# Side chains at the interface of a response regulator minibinder

Our target is a two-component system response regulator from Actinomycetes, possibly just one domain of it.

Target sequence: MAGFAAGDGDRLAGAGLTTREGEVLRLMARGPSDAEIAAELVLGVETVTTQVAGALAKTGSRNRTQAVVAAYSSGFVDPRFPVR

Starting minibinder: SKEELLKRFLETKKDLEENLKDIKESKKQNPEEKREDLKGLKQYAQNQLERFRENKGASRKMIKDLEEIEKEIDKLL

Computed backbone of the complex, before any changes:
């Protein structure tokens, strides 16, 4: 609960991720490339790249690894339940 | 292609190494926050290892380098 609740110190709390940006961030955490994510979501690669950039900006991350670490640390993605 | 795989490997390795360094050197995080970040970084390294292991073009050197990063993370947990 606390890991998903908005709080001033939480990295992803209040980040403003769109539904699509959140989906893309969850998939990034599993390791696939933008092309692989595009195939899974049935989107163009350019669309996925845009969503990745948005997720990076909203999480304050300089690269996808930093965003993924934030997603795991905040509880946005739970390694015990990888699809959440 | 082999060139794309090498590029992806080098970027993945660099990003993992930089993030590990950042966590180790962070002055903003208490030990529990660092531990949570290390767990997340470990999970991501493991996910990347799995993907490289499944790729027929990945060399043993690529795999070994990533395994060493995971071991470094474990030493800090």

Every structure here is computed, and every verdict on binding comes from those predicted interfaces rather than from measurement.

## Y44L and N47Y

We begin on the binder's second helix, with Y44L and N47Y. Y44 lies against target A29, T65 and V68, while N47 touches target R30 and hydrogen-bonds to Y72 and the A29 backbone.

This variant comes out far behind in the prediction, with no reliable placement on the target. Losing a broad ring or a compact hydrogen-bonding amide could each be responsible.

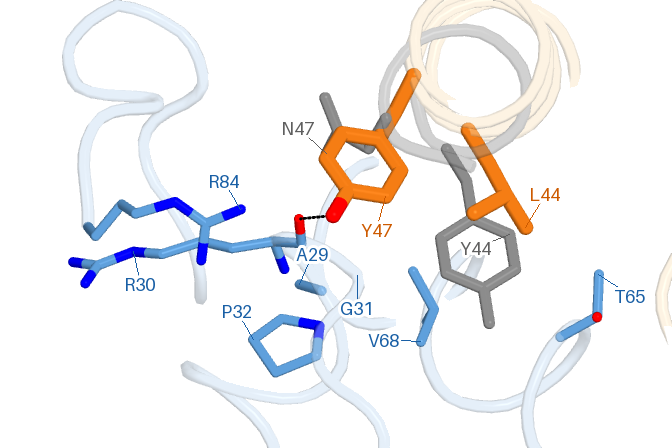
Y44L and N47Y near target A29, R30, T65 and V68, with old side chains in gray, new ones in orange and target residues in blue. Here and below, any dashes link polar atoms that lie close in one sampled model; the text counts only contacts that most of the models share.

## D22A and R51S

Next come D22A and R51S. The binder's D22, on the first helix, forms a salt bridge with target R62. Its R51, on the second, forms one with target E36 and rests on G31 and P32.

The calculation strongly disfavors the pair, and the docking becomes uncertain. Neither small replacement can supply a salt bridge, which is the likely problem.

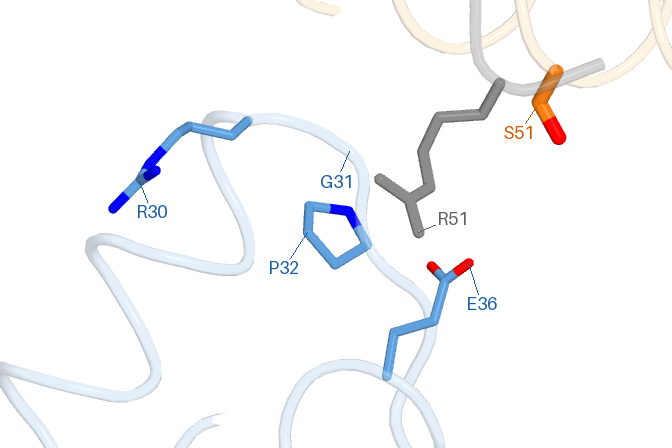
R51S beside target R30, G31, P32 and E36.

## R8Y and K21R

Now consider R8Y and K21R, both on the first helix. R8 only grazes target S33 and E36, and K21 has no lasting contact.

These changes are predicted to strengthen binding, and the variant becomes our working design. Y8 hydrogen-bonds to the target backbone at G31 and P32 and leans on S33, although binder D37 loses its backbone bond to target S73. Since R21 stays off the target, the tyrosine probably supplies the gain.

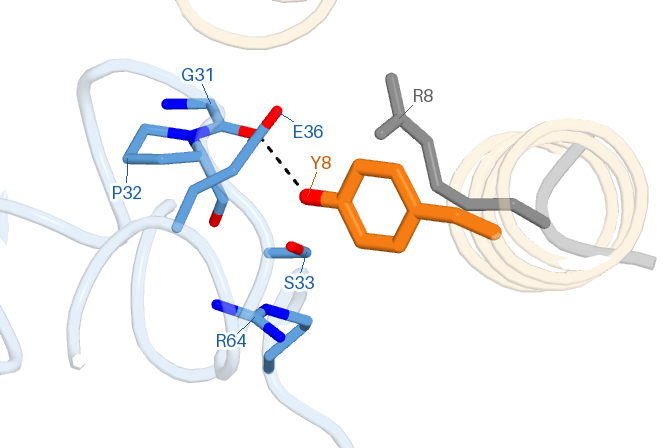
R8Y among target G31, P32, S33, E36 and R64.

## Y8W and E36L

Y8W replaces that tyrosine and its bonds to the target loop. Alongside it, E36L changes the binder's own E36, whose backbone hydrogen-bonds to target S73.

The prediction comes out about level, so the working design stays. W8 lies against target S33 and R64 without the tyrosine's hydrogen bonds, while L36 keeps the backbone bond and adds contact with S73. Extra surface contact may offset the lost bonds.

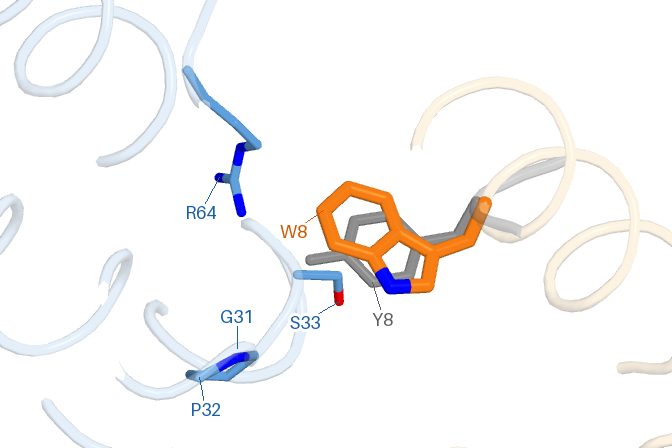
Y8W with target G31, P32, S33 and R64.

## D37Q and R51Y

Take D37Q with R51Y. In the working design, D37 makes a salt bridge to target R11, hydrogen-bonds to S73 and touches V69. R51 still bridges to target E36.

Predicted binding weakens sharply, and we keep neither change. Q37 retains only the V69 contact, while Y51 touches target P32 and hydrogen-bonds to E36. Neutral contacts seem a poor exchange for charge pairing.

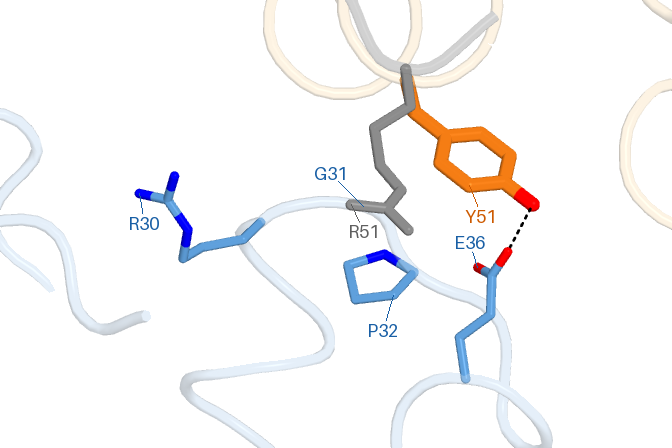
R51Y next to target R30, G31, P32 and E36.

## Y8W and N19H

Y8W returns, this time with N19H. Y8 holds the target's G31–S33 loop, and N19, further along the same helix, hydrogen-bonds to target N63 and sits against T65 and Q66.

The variant falls far behind in the calculation, which finds no dependable arrangement. Tryptophan is tolerated alongside E36L, so suspicion falls on histidine, whose ring may not fit where the smaller amide does.

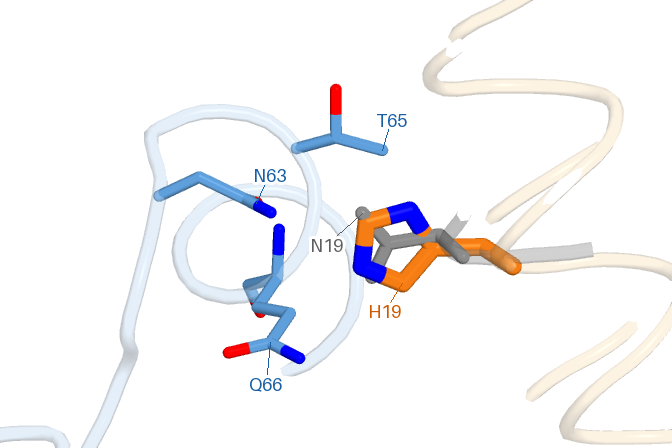
N19H near target N63, T65 and Q66.

## Q43Y and Y44F

Q43Y and Y44F are neighbors on the second helix. Q43 touches target Y72 and P79, and Y44 covers target A29, T65 and V68.

The calculation favors this variant, and both changes enter the working design. Y43 keeps the glutamine's partners and reaches target V77, while F44 adds target R64. Rings plausibly suit these largely nonpolar surfaces, though we cannot divide the credit.

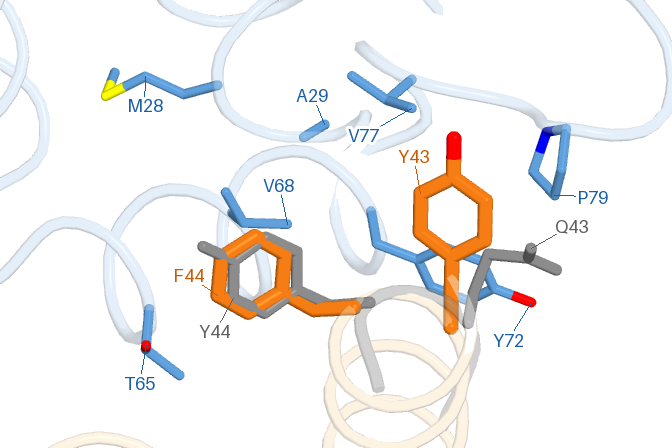
Q43Y and Y44F with target M28, A29, T65, V68, Y72, V77 and P79.

## E18A and R51Y

Here E18A accompanies R51Y. E18, on the first helix, merely brushes target N63, whereas R51 contacts target G31, P32 and E36.

We see a large predicted loss. A18 skims target R62, Y51 hydrogen-bonds to target E36, and binder F44 loses touch with target R64. Given how little E18 touches, the missing arginine salt bridge is the likelier cause.

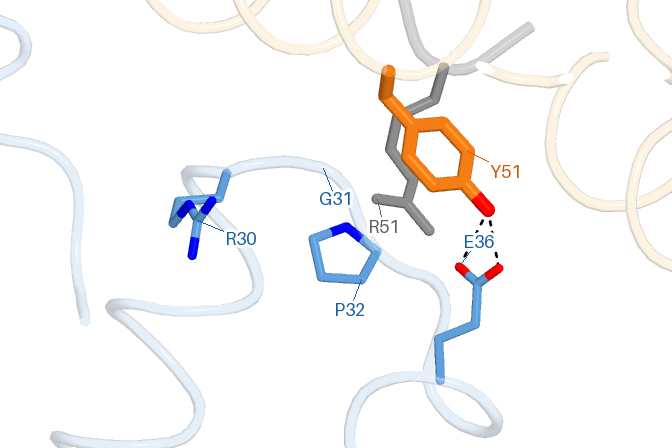
R51Y and the nearby target residues R30, G31, P32 and E36.

## L16R and R51M

Now we have L16R, at a first-helix residue that just reaches target T65, and R51M, at the arginine paired with target E36.

This variant comes out behind in the prediction. R16 remains marginal, and M51 keeps target G31 and P32 but has no salt bridge. Binder Y8 gains contacts, while binder N19 and Q48 lose hydrogen bonds. Methionine appears to mimic arginine's long stem without replacing its charged tip.

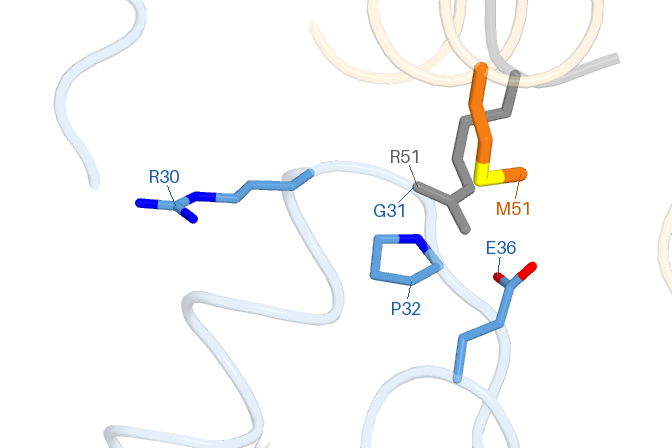
R51M alongside target R30, G31, P32 and E36.

## E36D and L41I

E36D and L41I are conservative changes on the second helix. Binder E36 bonds through its backbone to target S73, and L41 rests on target V69.

The pair is disfavored by the calculation. I41 still meets V69 and binder Y8 picks up target R64, but D36 loses the backbone bond and only brushes target Y72 and S73. Both new residues are less helix-friendly, so a small local shift is plausible.

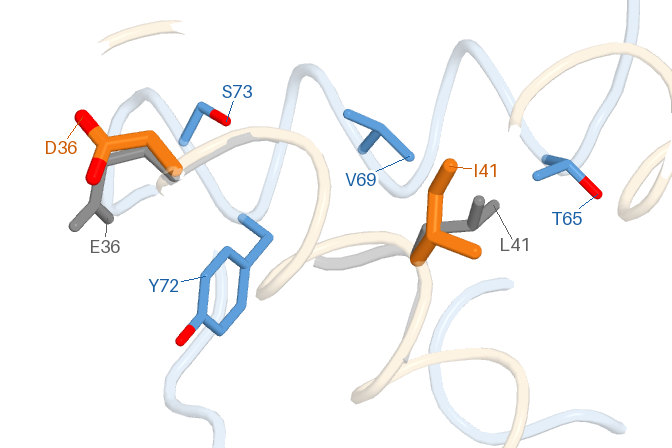
E36D and L41I with target T65, V69, Y72 and S73.

## Q48L and R60P

Let's turn to Q48L and R60P. Q48, on the second helix, touches target G31 and hydrogen-bonds to its backbone. R60, on the third helix, makes no persistent contact.

The variant comes out ahead in the prediction and becomes the working design. L48 meets G31 without the hydrogen bond, P60 stays clear of the target, and binder Y8 gains target R64. Leucine may cover the exposed glycine well, but an indirect effect of proline is also possible.

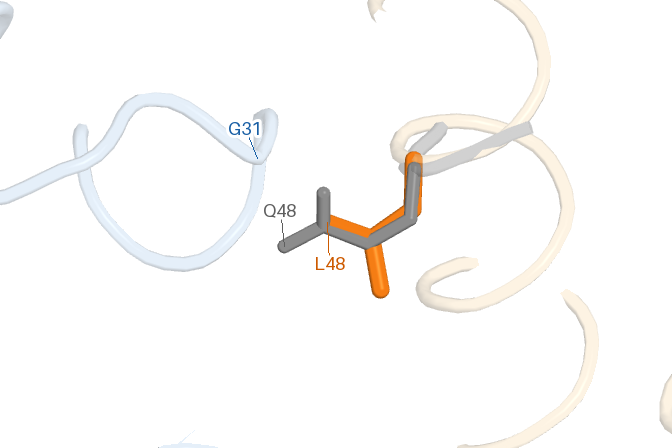
Q48L beside target G31.

## K34R and K56P

K34R lies on the second helix and K56P in the loop after it. Neither lysine regularly touches the target.

Together they are predicted to weaken binding, so both lysines stay. The replacements make no regular contact either, leaving the result unexplained by the interface. Proline might alter the loop's shape.

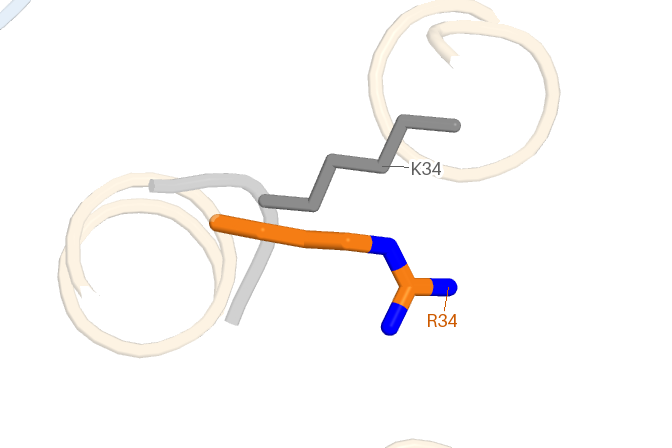
K34R, with no target residue close enough to be drawn.

## E18A and E36Q

E18A and E36Q each remove a negative charge from the binder. E18 grazes target N63, and binder E36 has its backbone bond to target S73.

The calculation sees essentially no difference, and the working design stands. A18 is out of contact, and Q36 preserves the bond. Neither charge seems necessary, which also points to R51Y as the trouble in its earlier pairing with E18A.

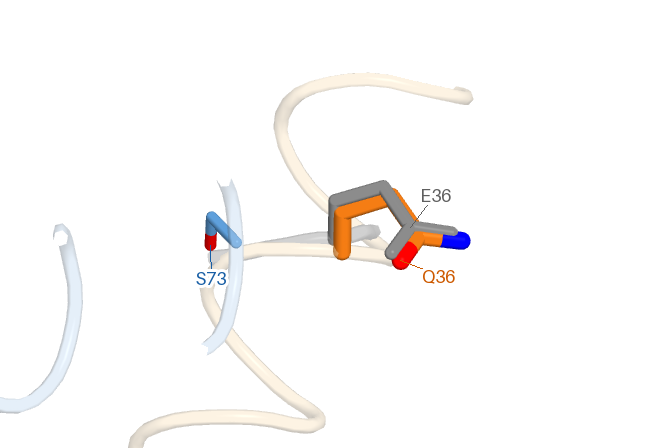
E36Q beside target S73.

## L16K and D37E

Consider L16K with D37E. L16 lightly touches target T65, and D37 engages target R11, V69 and S73.

Modelled binding is much weaker. K16 gains a hydrogen bond to T65, but E37 keeps only V69, just as glutamine does. Notice that the charge is unchanged: aspartate's shorter reach seems to be what positions it for R11 and S73.

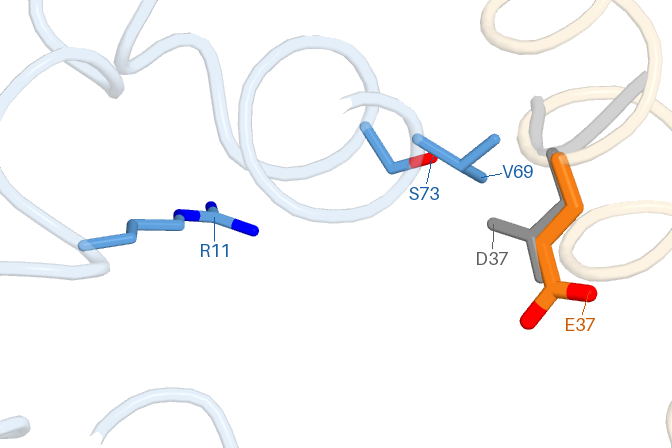
D37E with target R11, V69 and S73.

## D15H and G40Y

D15H changes a first-helix residue lying against target N63. G40Y changes a second-helix glycine that skims target V69 and Y72.

The calculation puts this variant far behind and cannot settle how it docks. A tyrosine may crowd the space that glycine leaves between binder and target, though histidine could also contribute.

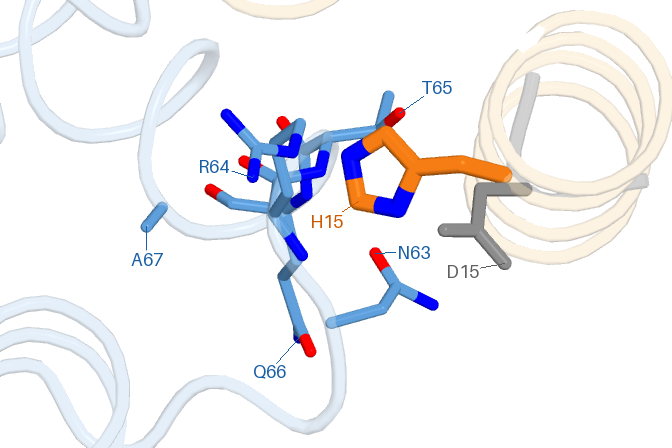
D15H laid onto the earlier design's pose, near target N63, R64, T65, Q66 and A67.

## N47W and R51N

N47W and R51N sit a helical turn apart. N47 hydrogen-bonds to target Y72 and the A29 backbone, and R51 reaches across target G31 and P32 to E36.

They are heavily disfavored in the prediction, and no trustworthy complex emerges. Tryptophan may be too bulky for the asparagine's niche, while N51 is short and cannot form a salt bridge.

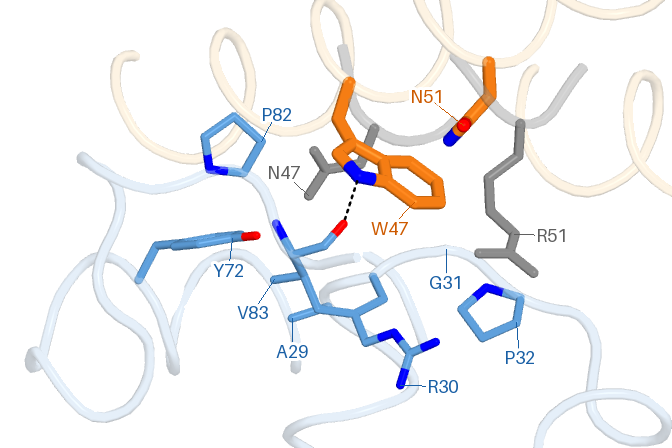
N47W and R51N with target A29, R30, G31, P32, Y72, P82 and V83.

## L48I and R51L

With L48I and R51L, we stay at the same target loop. L48 covers target G31, and R51 adds P32 and the bridge to target E36.

The result is a steep drop in predicted binding. I48 and L51 preserve the loop contacts, but the salt bridge goes, as does binder F44's contact with target R64. Once again, nonpolar contact at position 51 appears insufficient.

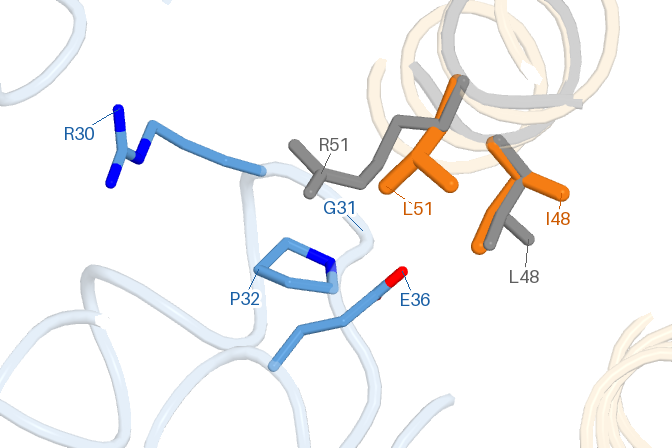
L48I and R51L near target R30, G31, P32 and E36.

## L41K and F44Y

L41K changes the leucine resting on target V69. F44Y restores the original tyrosine where phenylalanine meets target A29, R64, T65 and V68.

This variant is predicted to weaken binding greatly, and its position on the target is uncertain. Earlier designs dock with Y44, so the stronger suspect is lysine's charge against the nonpolar V69.

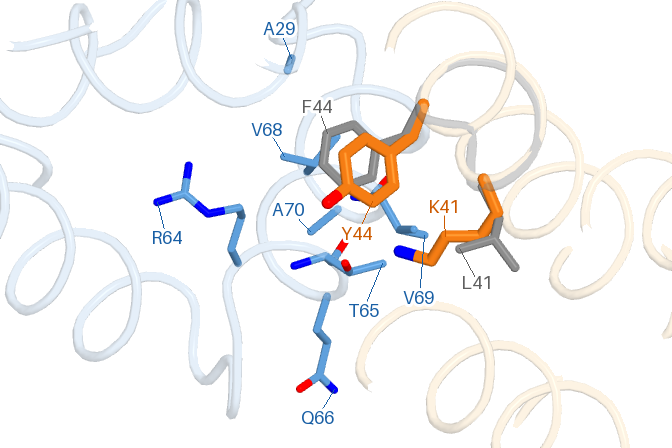
L41K and F44Y laid onto the earlier design's pose, with target A29, R64, T65, Q66, V68, V69 and A70.

## What this target asks of a binder

The best design overall carries R8Y, K21R, Q43Y, Y44F, Q48L and R60P. It comes out far ahead of the start in the prediction, with a confidently modelled interface.

Final sequence: SKEELLKYFLETKKDLEENLRDIKESKKQNPEEKREDLKGLKYFAQNLLERFRENKGASPKMIKDLEEIEKEIDKLL

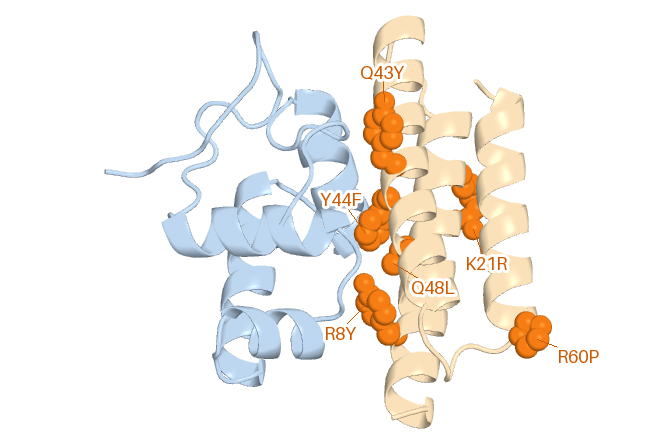
The final complex, with the target in pale blue, the binder in pale orange and side chains that differ from the start as orange spheres.

Because the changes come in pairs, our lessons about single positions are inferences. The predictions favor a nonpolar core on the binder's second helix: L41 on target V69, Y43 on target Y72 and P79, F44 on target A29, T65 and V68, and L48 on target G31. On the first helix, they favor an aromatic ring at position 8 against the target loop around S33.

Around that core, they favor polar side chains of the right length. Every variant replacing binder R51, the partner of target E36, falls behind. So does each that replaces binder D37, which pairs with target R11 and S73. The best design also keeps its asparagines at 19 and 47 for hydrogen bonds, D15 against target N63, and D22 paired with target R62.

There is more freedom at binder position 18, and at 36, where leucine and glutamine both preserve the backbone bond. The predictions argue against giving up salt bridges, lengthening D37, putting a charge at 41, or introducing rings at the binder's compact positions 15, 19, 40 and 47.